The target was a bacterial pyridoxamine 5'-phosphate oxidase N-terminal domain-containing protein.

Target sequence: MSDLKRRIFDVAKELQLINVATITADGKPWVRYVMAKADSDLVFRFCTSLGSRKVDHIKKTPYVHISMGVANFETAKNWLQVQASAEVSMDRKERHSFWFDELKNYFSGPDDPDYCIVIARPSRIEFGTMGSMVPEVWEAGR

Starting antibody Fv, numbered sequentially along each chain: VH: EVQLVESGGGLVQPKGSLKLSCAASGFIFINHSMNWVRQAPGKGLEWVARIYNPFDDYVTYYADSVKDRFTISRDDSQSMLYLQMNNLKTEDTAMYYCVRNFSRYWGQGTSVTVSS VL: DIQMTQSPASLSASVGETVTITCRASGNIDDNVAWFQQKQGKSPQLLVYNADYRLDGVPSRFSGSGSGTQYSLKINSLQPEDFGSYYCQHPTADSITFGGGTKLEIK

Predicted complex (target, then binder):
Amino acid sequence: MSDLKRRIFDVAKELQLINVATITADGKPWVRYVMAKADSDLVFRFCTSLGSRKVDHIKKTPYVHISMGVANFETAKNWLQVQASAEVSMDRKERHSFWFDELKNYFSGPDDPDYCIVIARPSRIEFGTMGSMVPEVWEAGR
Amino acid sequence: EVQLVESGGGLVQPKGSLKLSCAASGFIFINHSMNWVRQAPGKGLEWVARIYNPFDDYVTYYADSVKDRFTISRDDSQSMLYLQMNNLKTEDTAMYYCVRNFSRYWGQGTSVTVSS
Amino acid sequence: DIQMTQSPASLSASVGETVTITCRASGNIDDNVAWFQQKQGKSPQLLVYNADYRLDGVPSRFSGSGSGTQYSLKINSLQPEDFGSYYCQHPTADSITFGGGTKLEIK
């Protein structure tokens, strides 16, 4: 793992609240909060309801943008801007692997027919650092 | 245990109005979208309306057959779903079901008859 | 909007027979289809979702299959409790579409 890839993973590896933008049917950005994390290959995952608007957006236009890493101005150090392609998965392994106990407030269990996982595979990630004027860039396939 | 209990059905004349209610319990109501689905006697299932939770801005959608006549609403403080039905027609005669999200949890239904 | 065409509209079969009910979507729905059973006088009950995932507690004689625009519910070795109506369903963010239904009657 390159030094930049490792530092991106360190920001994204723990489950956290992030913003994900989708593209509406009429080509406009639409953003909401989701709980997400990335694996060591920098594949991002978040859970959602299969009947949600974001799922419909992704099925029609399979690109998302993710911003993450900042909770408040006083503690901001590093952040990510992630350009990714996305797919909606009902795969049993994906759903069971992502499951955490707080999700019982939303779904009856990891086999709930409303519960799905969005898998976002980045083409480009910008790694920002507080006090730096230029982000470091990671690109898939490099 | 998830429970959905509909009420407010009955006999009503054409062009009349009726308000249906669904009392929800056993889950955190504000985390879920809610739907009304109906079934005319001897016929199939027909989706009527959907209302999202506050996290999707309470956005509503309606079947074309009821658009501009029916209004779906919710009271999150009381865990209640509503369907205000105006300008009723005989083809609105059906059993009306309250459905959480889209699939697993259905109420028992409340019967609406629109007849002269 | 996606339309769901379900067939047959009615079906008579004997206990022990195997039956298949089909739904055709007017466009690709990427396995986003559920199957419901409705017994006389009861609310619909979910059997299968995402085309072929059987809900816990549903007997193994029920199976879903298909891809793209063509989906099926198969009931192997029919039991007396299996007669009733069956519906396919395709939900989206802005609507829920049901097939027209199949009434399964015991011969």

All structures and binding effects described here were computed, not measured.

The first design made the light-chain mutation V33->L in CDR-L1, and predicted binding held steady. Neither side chain made a lasting contact with the target, and light-chain Y49 lost its packing against target R95 at no apparent cost. The starting design remained the best so far.

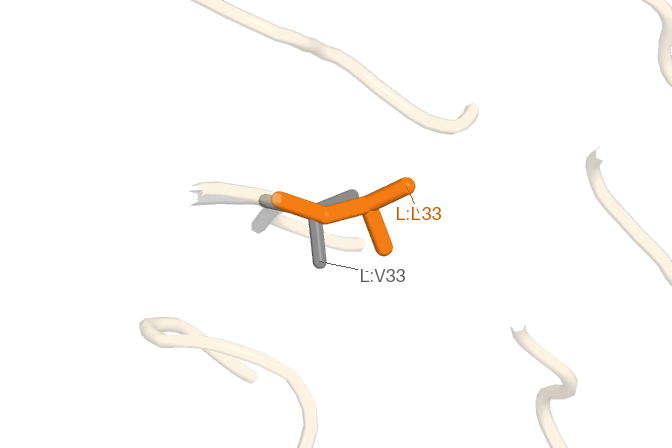
Light-chain V33->L, with no target residue near enough to draw; close-ups show the old side chain in gray, the new one in orange and target residues in blue. Here and below, any dashes link polar atoms that lie close in one sampled model; only those that persist from model to model count as bonds in the text.

By the model's reckoning, heavy-chain D57->Y + F102->Y bound far more weakly than the best design so far. F102, in CDR-H3, had packed against target L50 and D114, while D57, in CDR-H2, had only grazed target W30 and R53. The variant could not be placed reliably, so neither mutation could be singled out, and both were dropped.

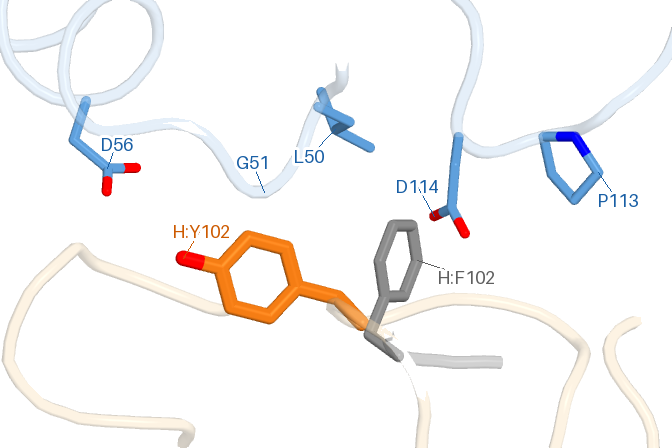
Heavy-chain F102->Y, with target L50, G51, D56, P113 and D114.

For heavy-chain F102->K alone, the bottom line was much poorer predicted binding. Again no trustworthy pose emerged, and the mutation was discarded. Lysine might seem a good partner for target D114, but the result suggested that a hydrophobic ring against target L50 mattered more.

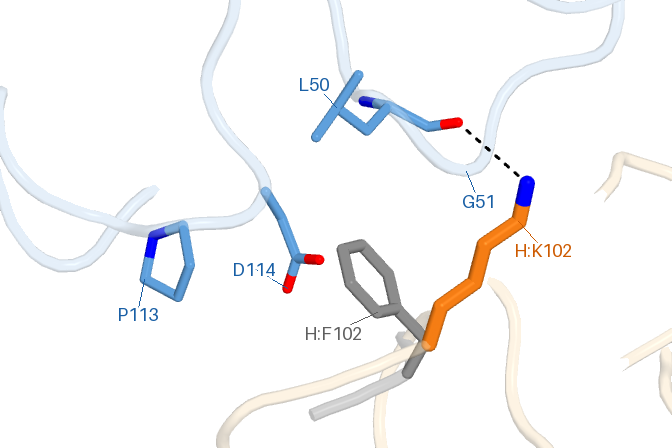
Heavy-chain F102->K, with target L50, G51, P113 and D114.

The computed verdict on heavy-chain F102->D + Y105->V + light-chain Y53->W was far worse binding, with no dependable pose. Y105 had only brushed target S108, but Y53, in CDR-L2, had packed on target M90 and R95 and hydrogen-bonded to the backbones of M90 and R92. Losing F102 may have been enough, though the three effects could not be separated. None was kept.

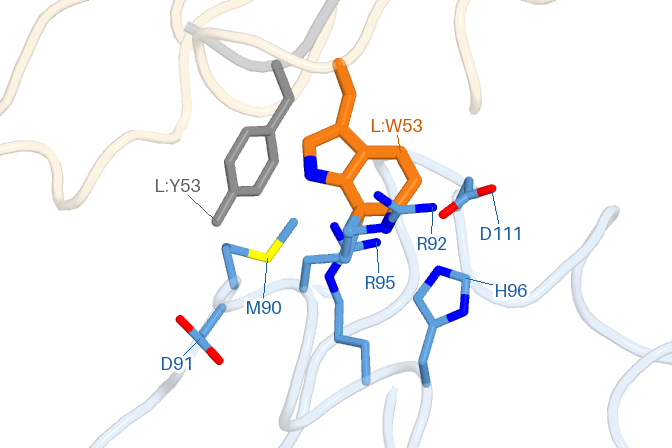
Light-chain Y53->W, with target M90, D91, R92, R95, H96 and D111.

Here heavy-chain S33->D, in CDR-H1, raised predicted binding. Serine had made no steady contact, aspartate only grazed target G51, and light-chain Y49 lost its packing on target R95. The contacts did not explain the gain, but this became the best design so far.

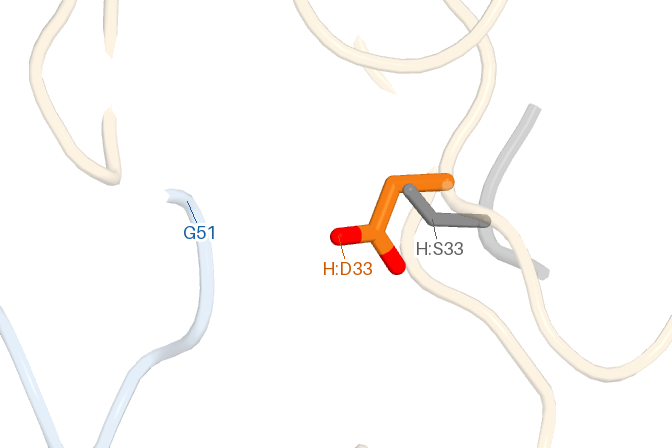
Heavy-chain S33->D, with target G51.

The model rated heavy-chain P54->I + R104->T a stronger binder than the best design so far, and both were carried forward. Position 54, in CDR-H2, made no steady contact before or after. In CDR-H3, R104 had hydrogen-bonded to target S108, whereas threonine lightly touched target D112, P113 and D114. Light-chain Y49 also regained its packing on target R95. A compact side chain may have suited this loop, but neither mutation was tested alone.

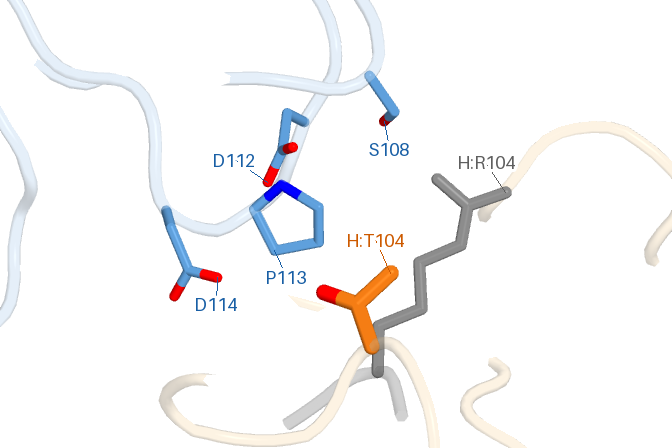
Heavy-chain R104->T, with target S108, D112, P113 and D114.

Heavy-chain Y52->H, in CDR-H2, came down to improved predicted binding and was kept. Tyrosine had hydrogen-bonded to the backbone of target G51 and packed on S52 and R53; histidine only skimmed G51 and R53. However, heavy-chain F55 now packed on target Y106, heavy-chain D56 on target S52, and light-chain A93 on target R53. The smaller ring perhaps let the surrounding loops settle closer.

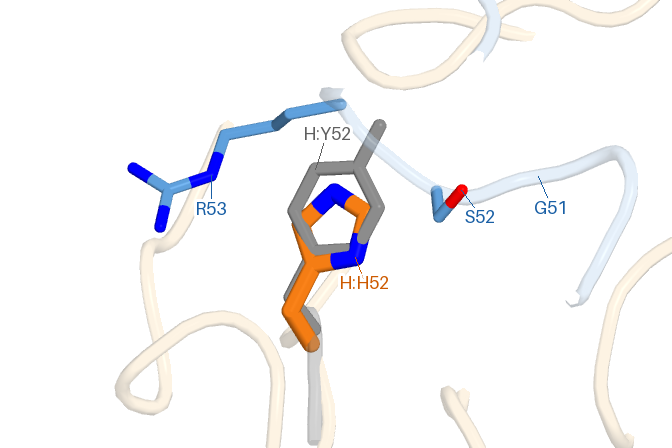
Heavy-chain Y52->H, with target G51, S52 and R53.

For heavy-chain N31->Y, in CDR-H1, the modelled verdict was steady binding. Tyrosine preserved the packing on target Y106 but gave up asparagine's hydrogen bond to the backbone of target N105. Elsewhere, light-chain Y53 gained a bond to the backbone of target R92. The changes may have balanced out, and the best design so far stood.

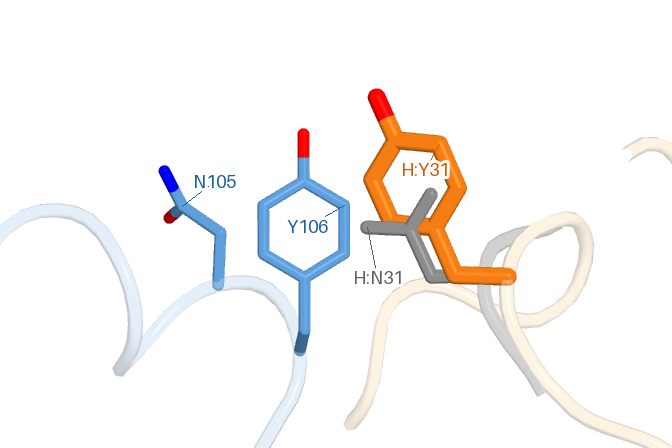
Heavy-chain N31->Y, with target N105 and Y106.

Here heavy-chain D33->Q left predicted binding about the same. The longer glutamine hydrogen-bonded to target S49 and packed on G51, which aspartate had only grazed, while heavy-chain D56 lost its packing on target S52. A negative charge was apparently not essential at position 33, but aspartate stayed.

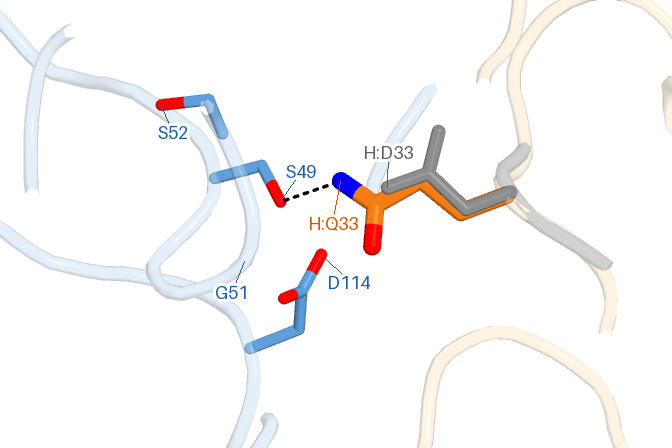
Heavy-chain D33->Q, with target S49, G51, S52 and D114.

By the model's reckoning, light-chain Y53->F bound about as well as the best design so far. Phenylalanine lost the hydrogen bond to the backbone of target M90 and the packing on R95, yet still lay against M90 and R92. The ring therefore seemed to matter more than its hydroxyl. Tyrosine was retained.

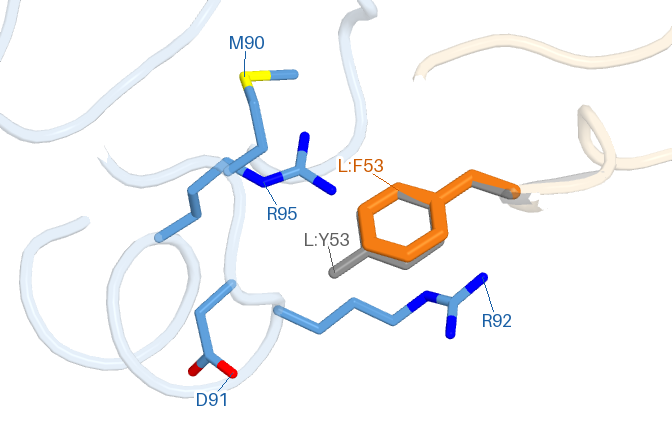
Light-chain Y53->F, with target M90, D91, R92 and R95.

The bottom line on heavy-chain N31->Y + S103->G + light-chain D94->S was improved predicted binding, and all three were carried forward. Y31 again packed on target Y106 without the bond to N105, and G103 lost serine's faint contact with target P113. In CDR-L3, D94 had sat near target D56, two negative charges together, whereas neutral serine just brushed it. Heavy-chain V59 gained packing on target R53, as did heavy-chain T104 and light-chain L55 on target P113. Since N31->Y alone had changed little, relief of the repulsion or a more pliable CDR-H3 may have helped, though neither was isolated.

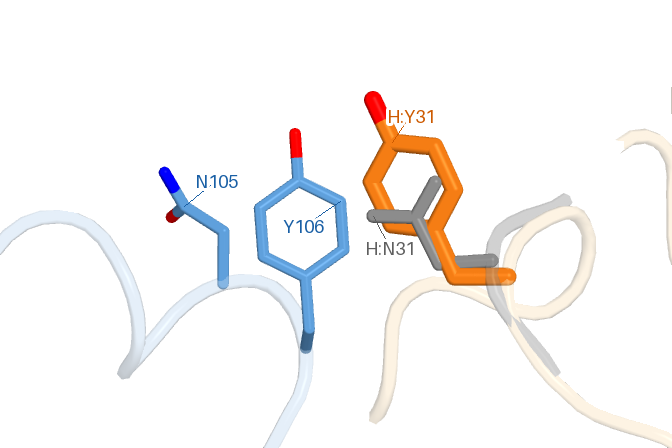
Heavy-chain N31->Y, with target N105 and Y106.

The computed verdict on heavy-chain N101->L + light-chain Y49->L was much worse binding, and both were discarded. In CDR-H3, L101 packed on target G51 and D114 but could not reproduce asparagine's hydrogen bond to D114. In the framework, L49 packed on target L50 and P113, losing tyrosine's contact with M90 and its bond to the D111 backbone. Packing on target S52 and R53 also diminished. New contacts, including a salt bridge from heavy-chain R100 to target D112, evidently did not compensate.

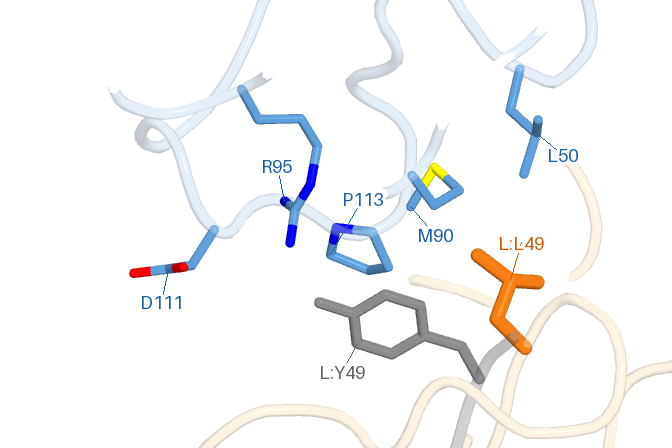
Light-chain Y49->L, with target L50, M90, R95, D111 and P113.

Here light-chain L55->I, in CDR-L2, kept predicted binding level. Leucine had packed on target P113, while isoleucine hardly reached it, suggesting that this contact was a minor one. Leucine stayed.

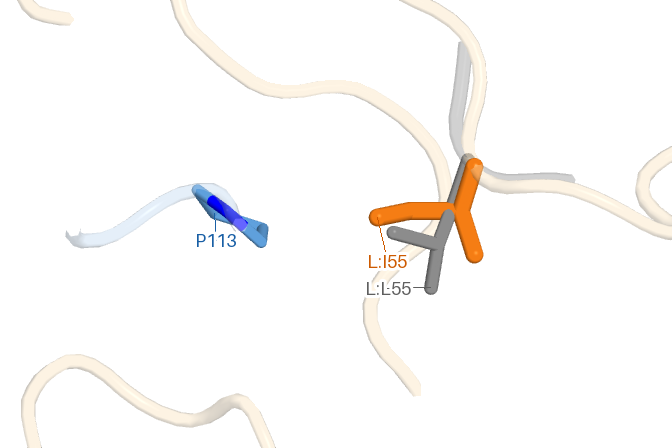
Light-chain L55->I, with target P113.

The model judged heavy-chain D57->S about as good a binder as the best design so far. Aspartate had by now formed a salt bridge with target R53, which serine only brushed. The bridge may have been dispensable because heavy-chain D56 already paired with that arginine. The mutation was not adopted.

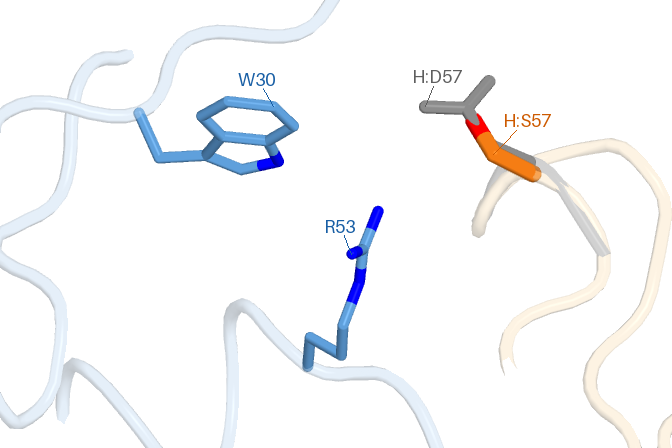
Heavy-chain D57->S, with target W30 and R53.

Heavy-chain H52->K + N101->G came down to far poorer predicted binding and was dropped. Lysine hydrogen-bonded to the backbone of target G51, where histidine had made only light contact, but heavy-chain R50 lost its own bond there. Heavy-chain D56 lost its packing on target S52 and its backbone bond to R53, and G101 no longer held target D114. A positive charge near target R53 may have been unwelcome, as may the loss of N101.

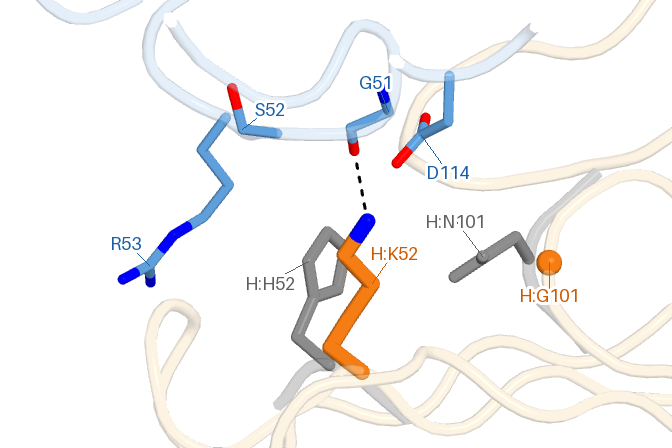
Heavy-chain H52->K + N101->G, with target G51, S52, R53 and D114.

The best design overall carried heavy-chain N31->Y + S33->D + Y52->H + P54->I + S103->G + R104->T and light-chain D94->S. It had a confidently modelled interface and was predicted to bind far better than the starting design.

Final sequence: VH: EVQLVESGGGLVQPKGSLKLSCAASGFIFIYHDMNWVRQAPGKGLEWVARIHNIFDDYVTYYADSVKDRFTISRDDSQSMLYLQMNNLKTEDTAMYYCVRNFGTYWGQGTSVTVSS VL: DIQMTQSPASLSASVGETVTITCRASGNIDDNVAWFQQKQGKSPQLLVYNADYRLDGVPSRFSGSGSGTQYSLKINSLQPEDFGSYYCQHPTASSITFGGGTKLEIK

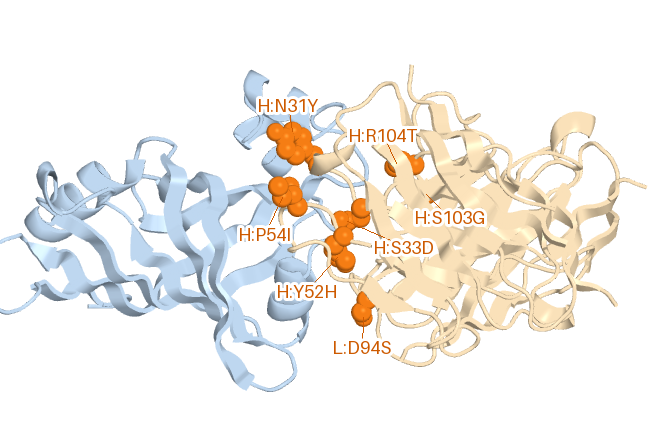
The final complex, with the target in pale blue, the binder in pale orange and side chains that differ from the start as orange spheres.

For this target, the predictions favored phenylalanine at heavy-chain 102 against target L50 and G51, and a hydrogen-bonding asparagine at heavy-chain 101 facing target D114. Every design that replaced either was predicted to bind far worse, although only F102->K was tested alone. Target R53 was held by the acidic heavy-chain D56, with D57 optional and histidine preferred to tyrosine at nearby position 52.

Light-chain aromatics at 49 and 53 covered target M90, and the hydroxyl at 53 appeared expendable. Target P113 was met by light-chain L46, Y49 and L55 and a compact heavy-chain T104, while heavy-chain I28, Y31 and F55 packed on target N105 and Y106. The predictions argued against a charge at heavy-chain 102 and, more tentatively, against lysine at heavy-chain 52, leucine at light-chain 49 and an acidic side chain beside target D56.